Student: The target is bacterial 7,8-dihydroneopterin aldolase: MVTGVDHIEIFGISGRGYHGVLESERVAGQDFSVDLILGVDRAGSRDSLADTVDYSVVAERAHAVLTGEPVDLIETVAERIVDACRDLPGISFMEVAVHKPEAPIAVPFRDVIVRIRREFR

The starting antibody Fv, with heavy (HC) and light (LC) chains each numbered sequentially, is: VH: EVQLVQSGAEVKKPGSSVKVSCKASGGIFINYWYSWVRQAPGQGLEWMGGIILLYDMTNYAQKFQGRVTITADESTSTAYMELSSLRSEDTAVYYCARYDLFSVNVPVSWGQGTLVTVSS VL: NFMLTQPHSVSESPGKTVTISCTRSSGRIEYYFVYWYQQRPGSAPTTVIYRNDKRASGVPDRFSGSIDSSSNSASLTISGLKTEDEADYYCQSYPYDGGIIVFGGGTKLTVL

Tutor: All the structures and binding outcomes here are computed predictions, not measurements.

Student: What happens with HC L101V + LC F33P?

Tutor: The pair is predicted to diminish binding sharply. HC L101 lies against target S24 and hydrogen-bonds to it through the backbone, while LC F33 covers target V21 and R26. The variant has no reliable docked arrangement. Valine branches close to the backbone and proline restricts it, so either could distort its loop.

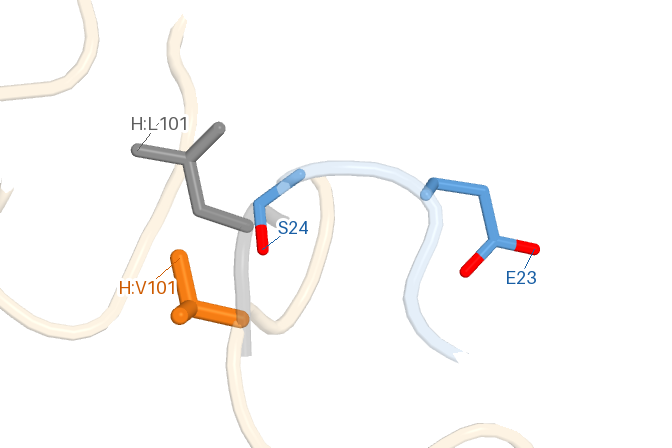
HC L101V is shown near target E23 and S24, with the old side chain gray, the new one orange and the target's residues blue. The close-ups each come from a single predicted structure, whose polar contacts are dashed; some don't hold up in repeat predictions, and the text doesn't count them.

Student: And HC F102L + LC Y35R?

Tutor: This variant is predicted to diminish binding. HC F102 rests on target S24 and P104, whereas leucine only grazes target L22 and S24. At LC 35, a salt bridge replaces tyrosine's hydrogen bond to target E23, and LC R51 loses its bond to the target V21 backbone. The new charge pair apparently cannot offset the losses.

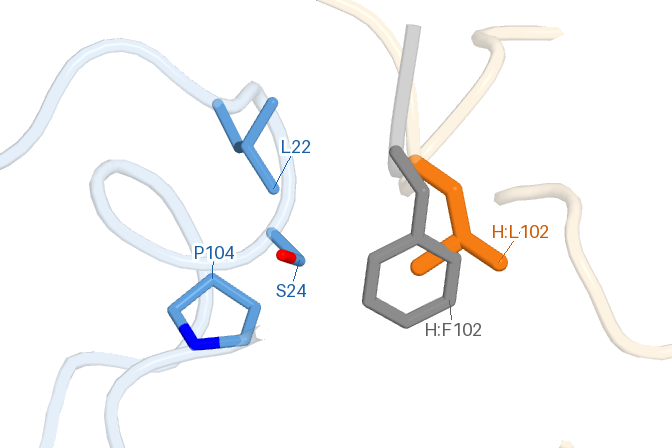
HC F102L is shown with target L22, S24 and P104.

Student: What about LC Y96K alone?

Tutor: It is predicted to boost binding, and it enters the parent sequence. In CDR-L3, tyrosine touches target G68, while lysine also reaches E69. LC R28 settles against that glutamate too, and LC R51 gains a salt bridge with target E23. A flexible, positive side chain plausibly suits this acidic loop, though the lysine shows no salt bridge itself.

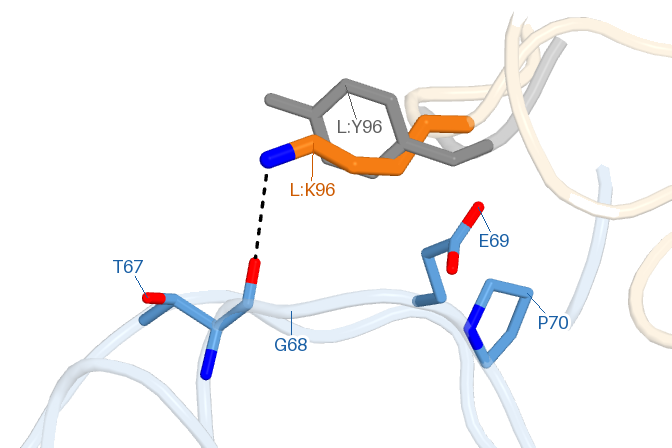
LC Y96K is shown beside target T67, G68, E69 and P70.

Student: How does HC F102H + LC Y35I fare?

Tutor: Predicted binding diminishes greatly, and the complex becomes too uncertain to read new contacts. Isoleucine cannot supply the hydroxyl that LC Y35 offers target E23, and histidine is a smaller, more polar ring for target S24 and P104. Either change could be responsible.

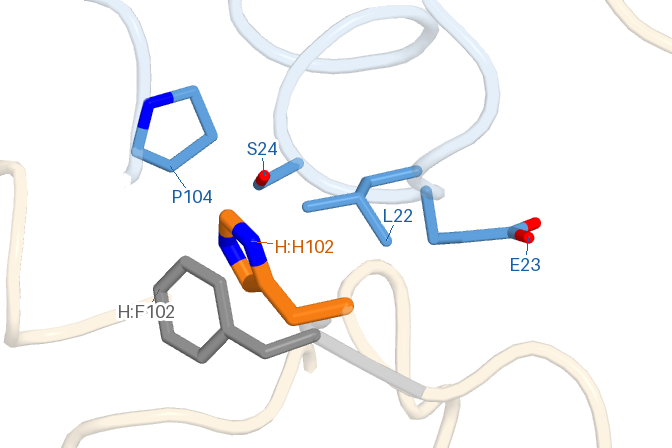
HC F102H is overlaid on the parent sequence's pose near target L22, E23, S24 and P104.

Student: What does HC W33V + HC L101N do?

Tutor: It is predicted to diminish binding severely, leaving no dependable placement on the target. Valine removes most of the CDR-H1 side chain that meets target V27 in the starting design. Asparagine puts a polar group where HC L101 lies on target S24, with backbone bonds to E23 and S24. Lost nonpolar surface is a possible cause at both sites.

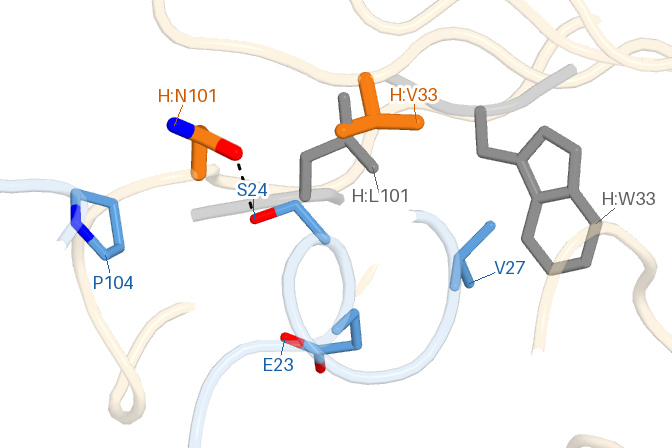
HC W33V + HC L101N is shown with target E23, S24, V27 and P104.

Student: And HC L101H + LC Y32H?

Tutor: These edits are also predicted to diminish binding greatly. LC Y32, in CDR-L1, hydrogen-bonds to target E69 and leans on E69 and P70. The shorter histidine may not reach as far, but the variant's position is unresolved, and changing HC L101 could matter just as much.

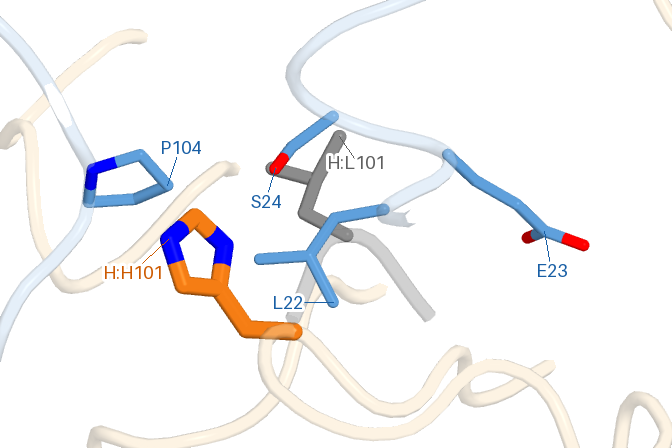
HC L101H is shown near target L22, E23, S24 and P104.

Student: What comes of HC W33F + LC Y31R?

Tutor: Together they are predicted to boost binding, so both join the parent sequence. Phenylalanine keeps tryptophan's contact with target V27, which HC I52 now touches as well. At LC 31, arginine retains the backbone bond to target R26 and the contact with E69. It gives up tyrosine's hydrogen bond and packing with target R80 and meets V71. More positive charge near target E69 may help, though neither edit is tested alone.

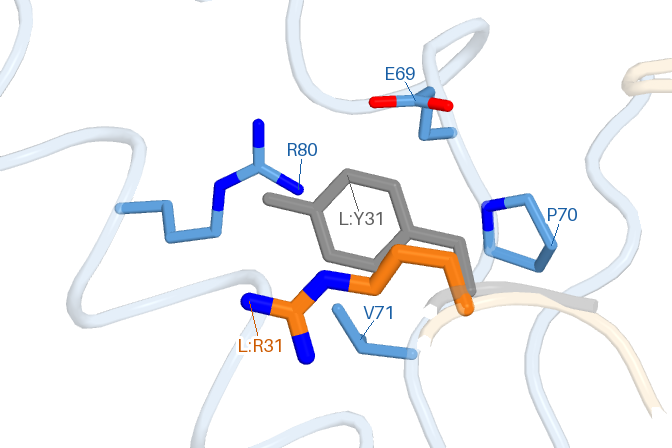
LC Y31R is shown among target E69, P70, V71 and R80.

Student: How about HC F102Y + LC F33Y?

Tutor: Predicted binding is about unchanged, and the parent sequence stays. LC Y33 keeps the ring's contacts with target V21 and R26 and adds a hydrogen bond to D72. HC Y102 still meets target S24 but loses P104. The gain and loss may cancel, or both may be minor.

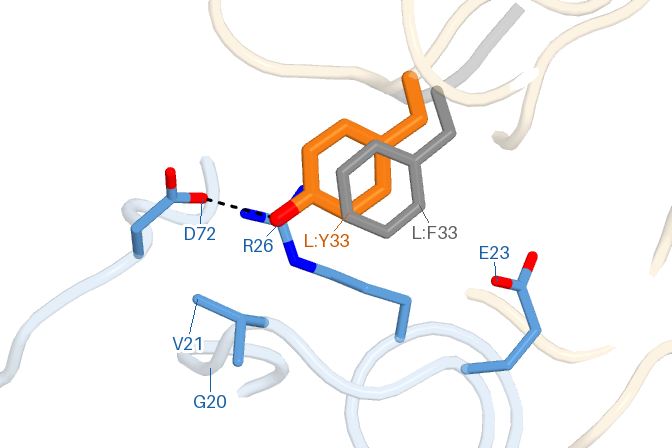
LC F33Y is shown with target G20, V21, E23, R26 and D72.

Student: And HC F102W + LC G98Y?

Tutor: That combination is predicted to diminish binding steeply, with no trustworthy bound structure. LC G98 only brushes target Y18, R26 and V27, but its neighbours LC D97 and G99 form backbone bonds to target Y18 and V27. Tyrosine might upset a loop shape that glycine allows, or tryptophan might crowd target S24 and P104.

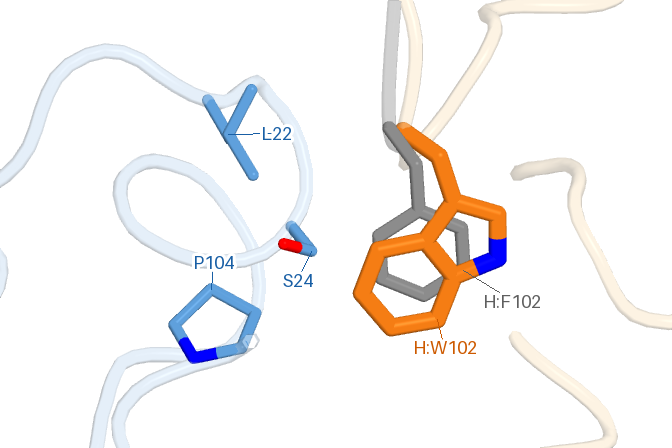
HC F102W is overlaid on the parent sequence's pose beside target L22, S24 and P104.

Student: What is the effect of LC N52K + LC K96R?

Tutor: The variant is predicted to boost binding and becomes the parent sequence. The contacts do not explain why. Neither residue at LC 52, in CDR-L2, touches the target consistently, and arginine at LC 96 meets target G68 and E69 just as lysine does. The added positive charge might attract the site's acidic residues from a distance.

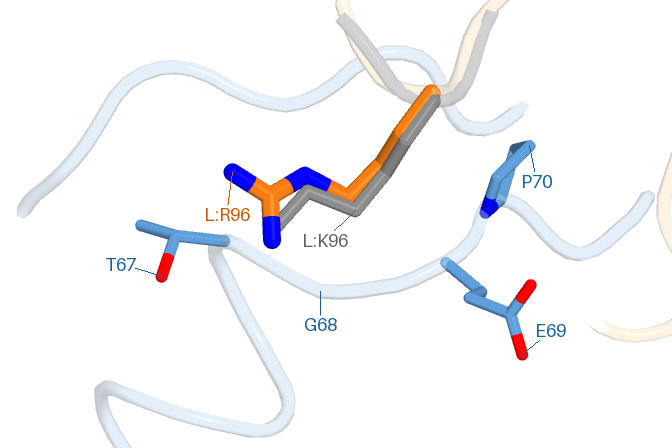
LC K96R is shown beside target T67, G68, E69 and P70.

Student: What about HC Y55L + HC L101Y?

Tutor: Binding is predicted to diminish greatly. HC Y101 preserves the backbone bonds and extends its contact from target S24 to E23 and V27. However, leucine at HC 55, in CDR-H2, scarcely reaches target S24 and A28, where tyrosine sits snugly. HC F33, Y99 and F102 also lose their respective contacts with target V27, E23 and P104. The larger residue at HC 101 may gain its contacts by displacing its neighbours.

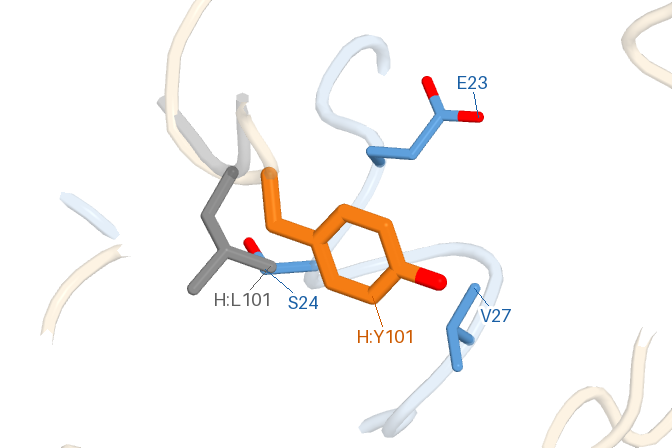
HC L101Y is shown with target E23, S24 and V27.

Student: And HC L101I + LC Y94V?

Tutor: They are predicted to diminish binding drastically, and no credible complex emerges. LC Y94 hydrogen-bonds to target E23 and lies across E23 and V27, and valine lacks both its hydroxyl and its reach. Isoleucine matches leucine in size, but its branching might disturb the backbone bonds from HC 101 to target E23 and S24.

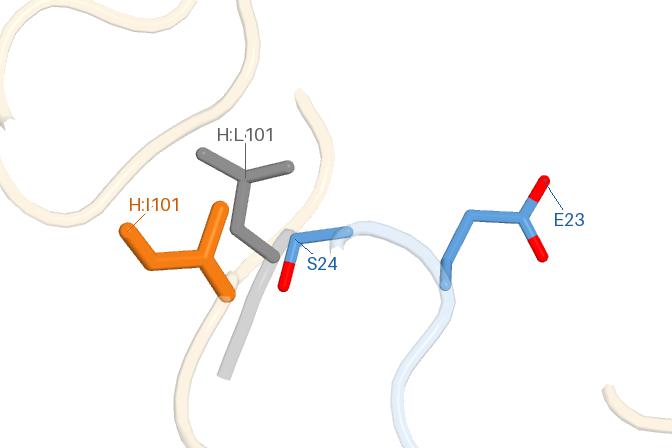
HC L101I is shown next to target E23 and S24.

Student: How does HC I30S + HC F33W compare?

Tutor: It is predicted to leave binding much the same, so it is not kept. HC 30 makes no lasting target contact with either side chain. Both rings at HC 33 meet target V27, and HC M57 picks up a contact there. This hints that LC Y31R matters more than HC W33F in their joint gain, although the serine edit clouds the comparison.

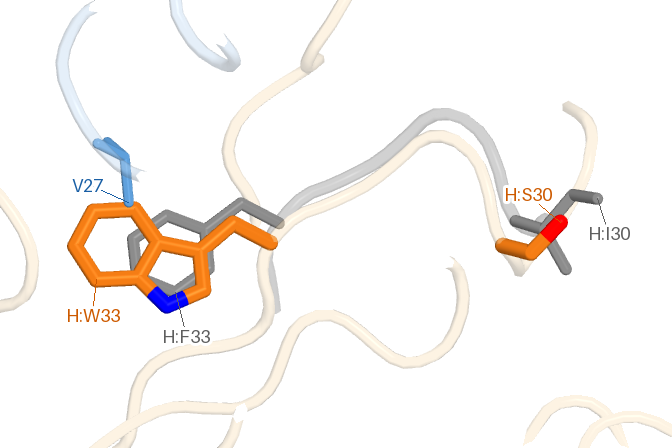
HC I30S + HC F33W is shown with target V27.

Student: What happens with HC Y99L + LC Y35F?

Tutor: This pair is predicted to diminish binding. Leucine at HC 99 still touches target E23, but phenylalanine at LC 35 loses the hydrogen bond and hardly reaches that glutamate. LC Y94 also stops packing against it, and HC F102 slips off target P104. The missing LC 35 hydroxyl is a plausible cause, consistent with the arginine and isoleucine variants there.

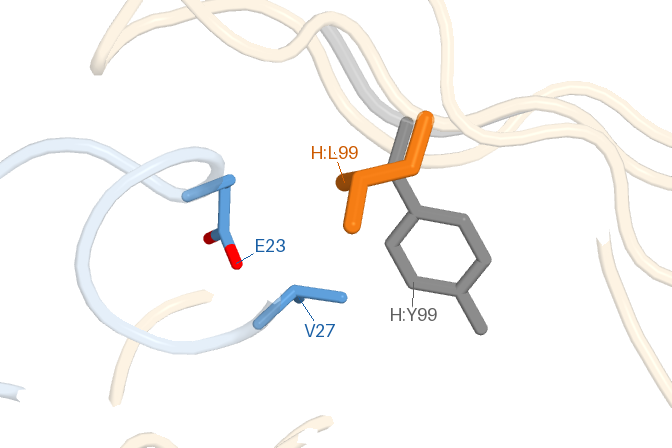
HC Y99L is shown near target E23 and V27.

Student: And LC R96K by itself?

Tutor: Predicted binding holds about level, and the parent sequence keeps arginine. Both side chains lie against target G68 and E69, although with lysine LC R28 loses its packing on E69. Since the two seem interchangeable, LC N52K probably contributes to the gain from LC N52K + LC K96R.

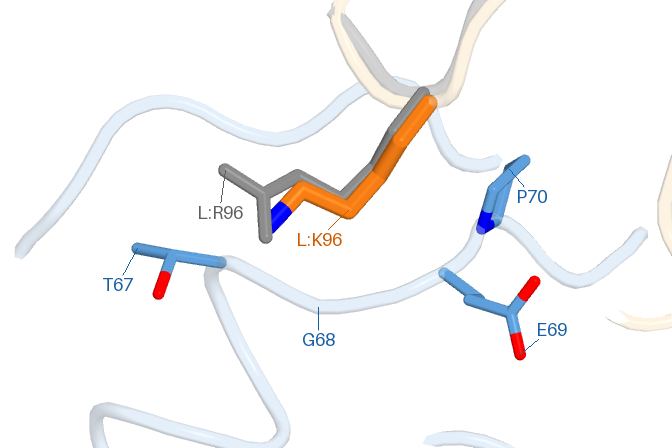
LC R96K is shown alongside target T67, G68, E69 and P70.

Student: Which design comes out best overall?

Tutor: The one carrying HC W33F + LC Y31R + LC N52K + LC Y96R. These edits are predicted to boost binding greatly over the start, with a confidently modelled interface: VH: EVQLVQSGAEVKKPGSSVKVSCKASGGIFINYFYSWVRQAPGQGLEWMGGIILLYDMTNYAQKFQGRVTITADESTSTAYMELSSLRSEDTAVYYCARYDLFSVNVPVSWGQGTLVTVSS VL: NFMLTQPHSVSESPGKTVTISCTRSSGRIERYFVYWYQQRPGSAPTTVIYRKDKRASGVPDRFSGSIDSSSNSASLTISGLKTEDEADYYCQSYPRDGGIIVFGGGTKLTVL

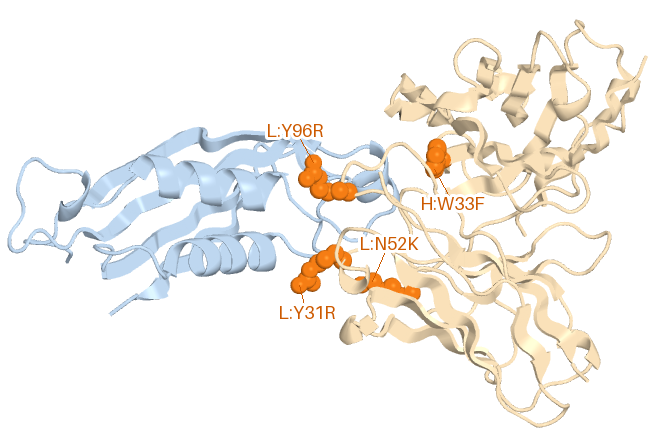
The whole final complex is shown with the target pale blue, the binder pale orange and the side chains that differ from the start as orange spheres.

Student: So what does this target want from a binder?

Tutor: The predictions favor a close fit around the target helix bearing E23, S24, V27 and A28. Tyrosines at LC 35 and 94 donate hydrogen bonds to target E23, with HC Y99 alongside. HC L101 anchors the backbone there, while HC Y55 and F102 flank target S24. Phenylalanine or tryptophan at HC 33 suits target V27, and phenylalanine or tyrosine at LC 33 suits target V21 and R26.

At the target loop around E69, they favor LC Y32 amid long, positive side chains. Lysine or arginine at LC 96 has the clearest support. Arginine at LC 31, despite its closeness to target R80, and lysine at the noncontacting LC 52 are favored only as parts of paired edits.

They disfavor variants that replace HC L101, remove the tyrosines bonding to target E23 or E69, or put proline at LC 33 or bulk at LC 98. Those edits all come in pairs, so individual blame is uncertain. The favored approach is to preserve the fit around the helix and add positive charge near the acidic loop.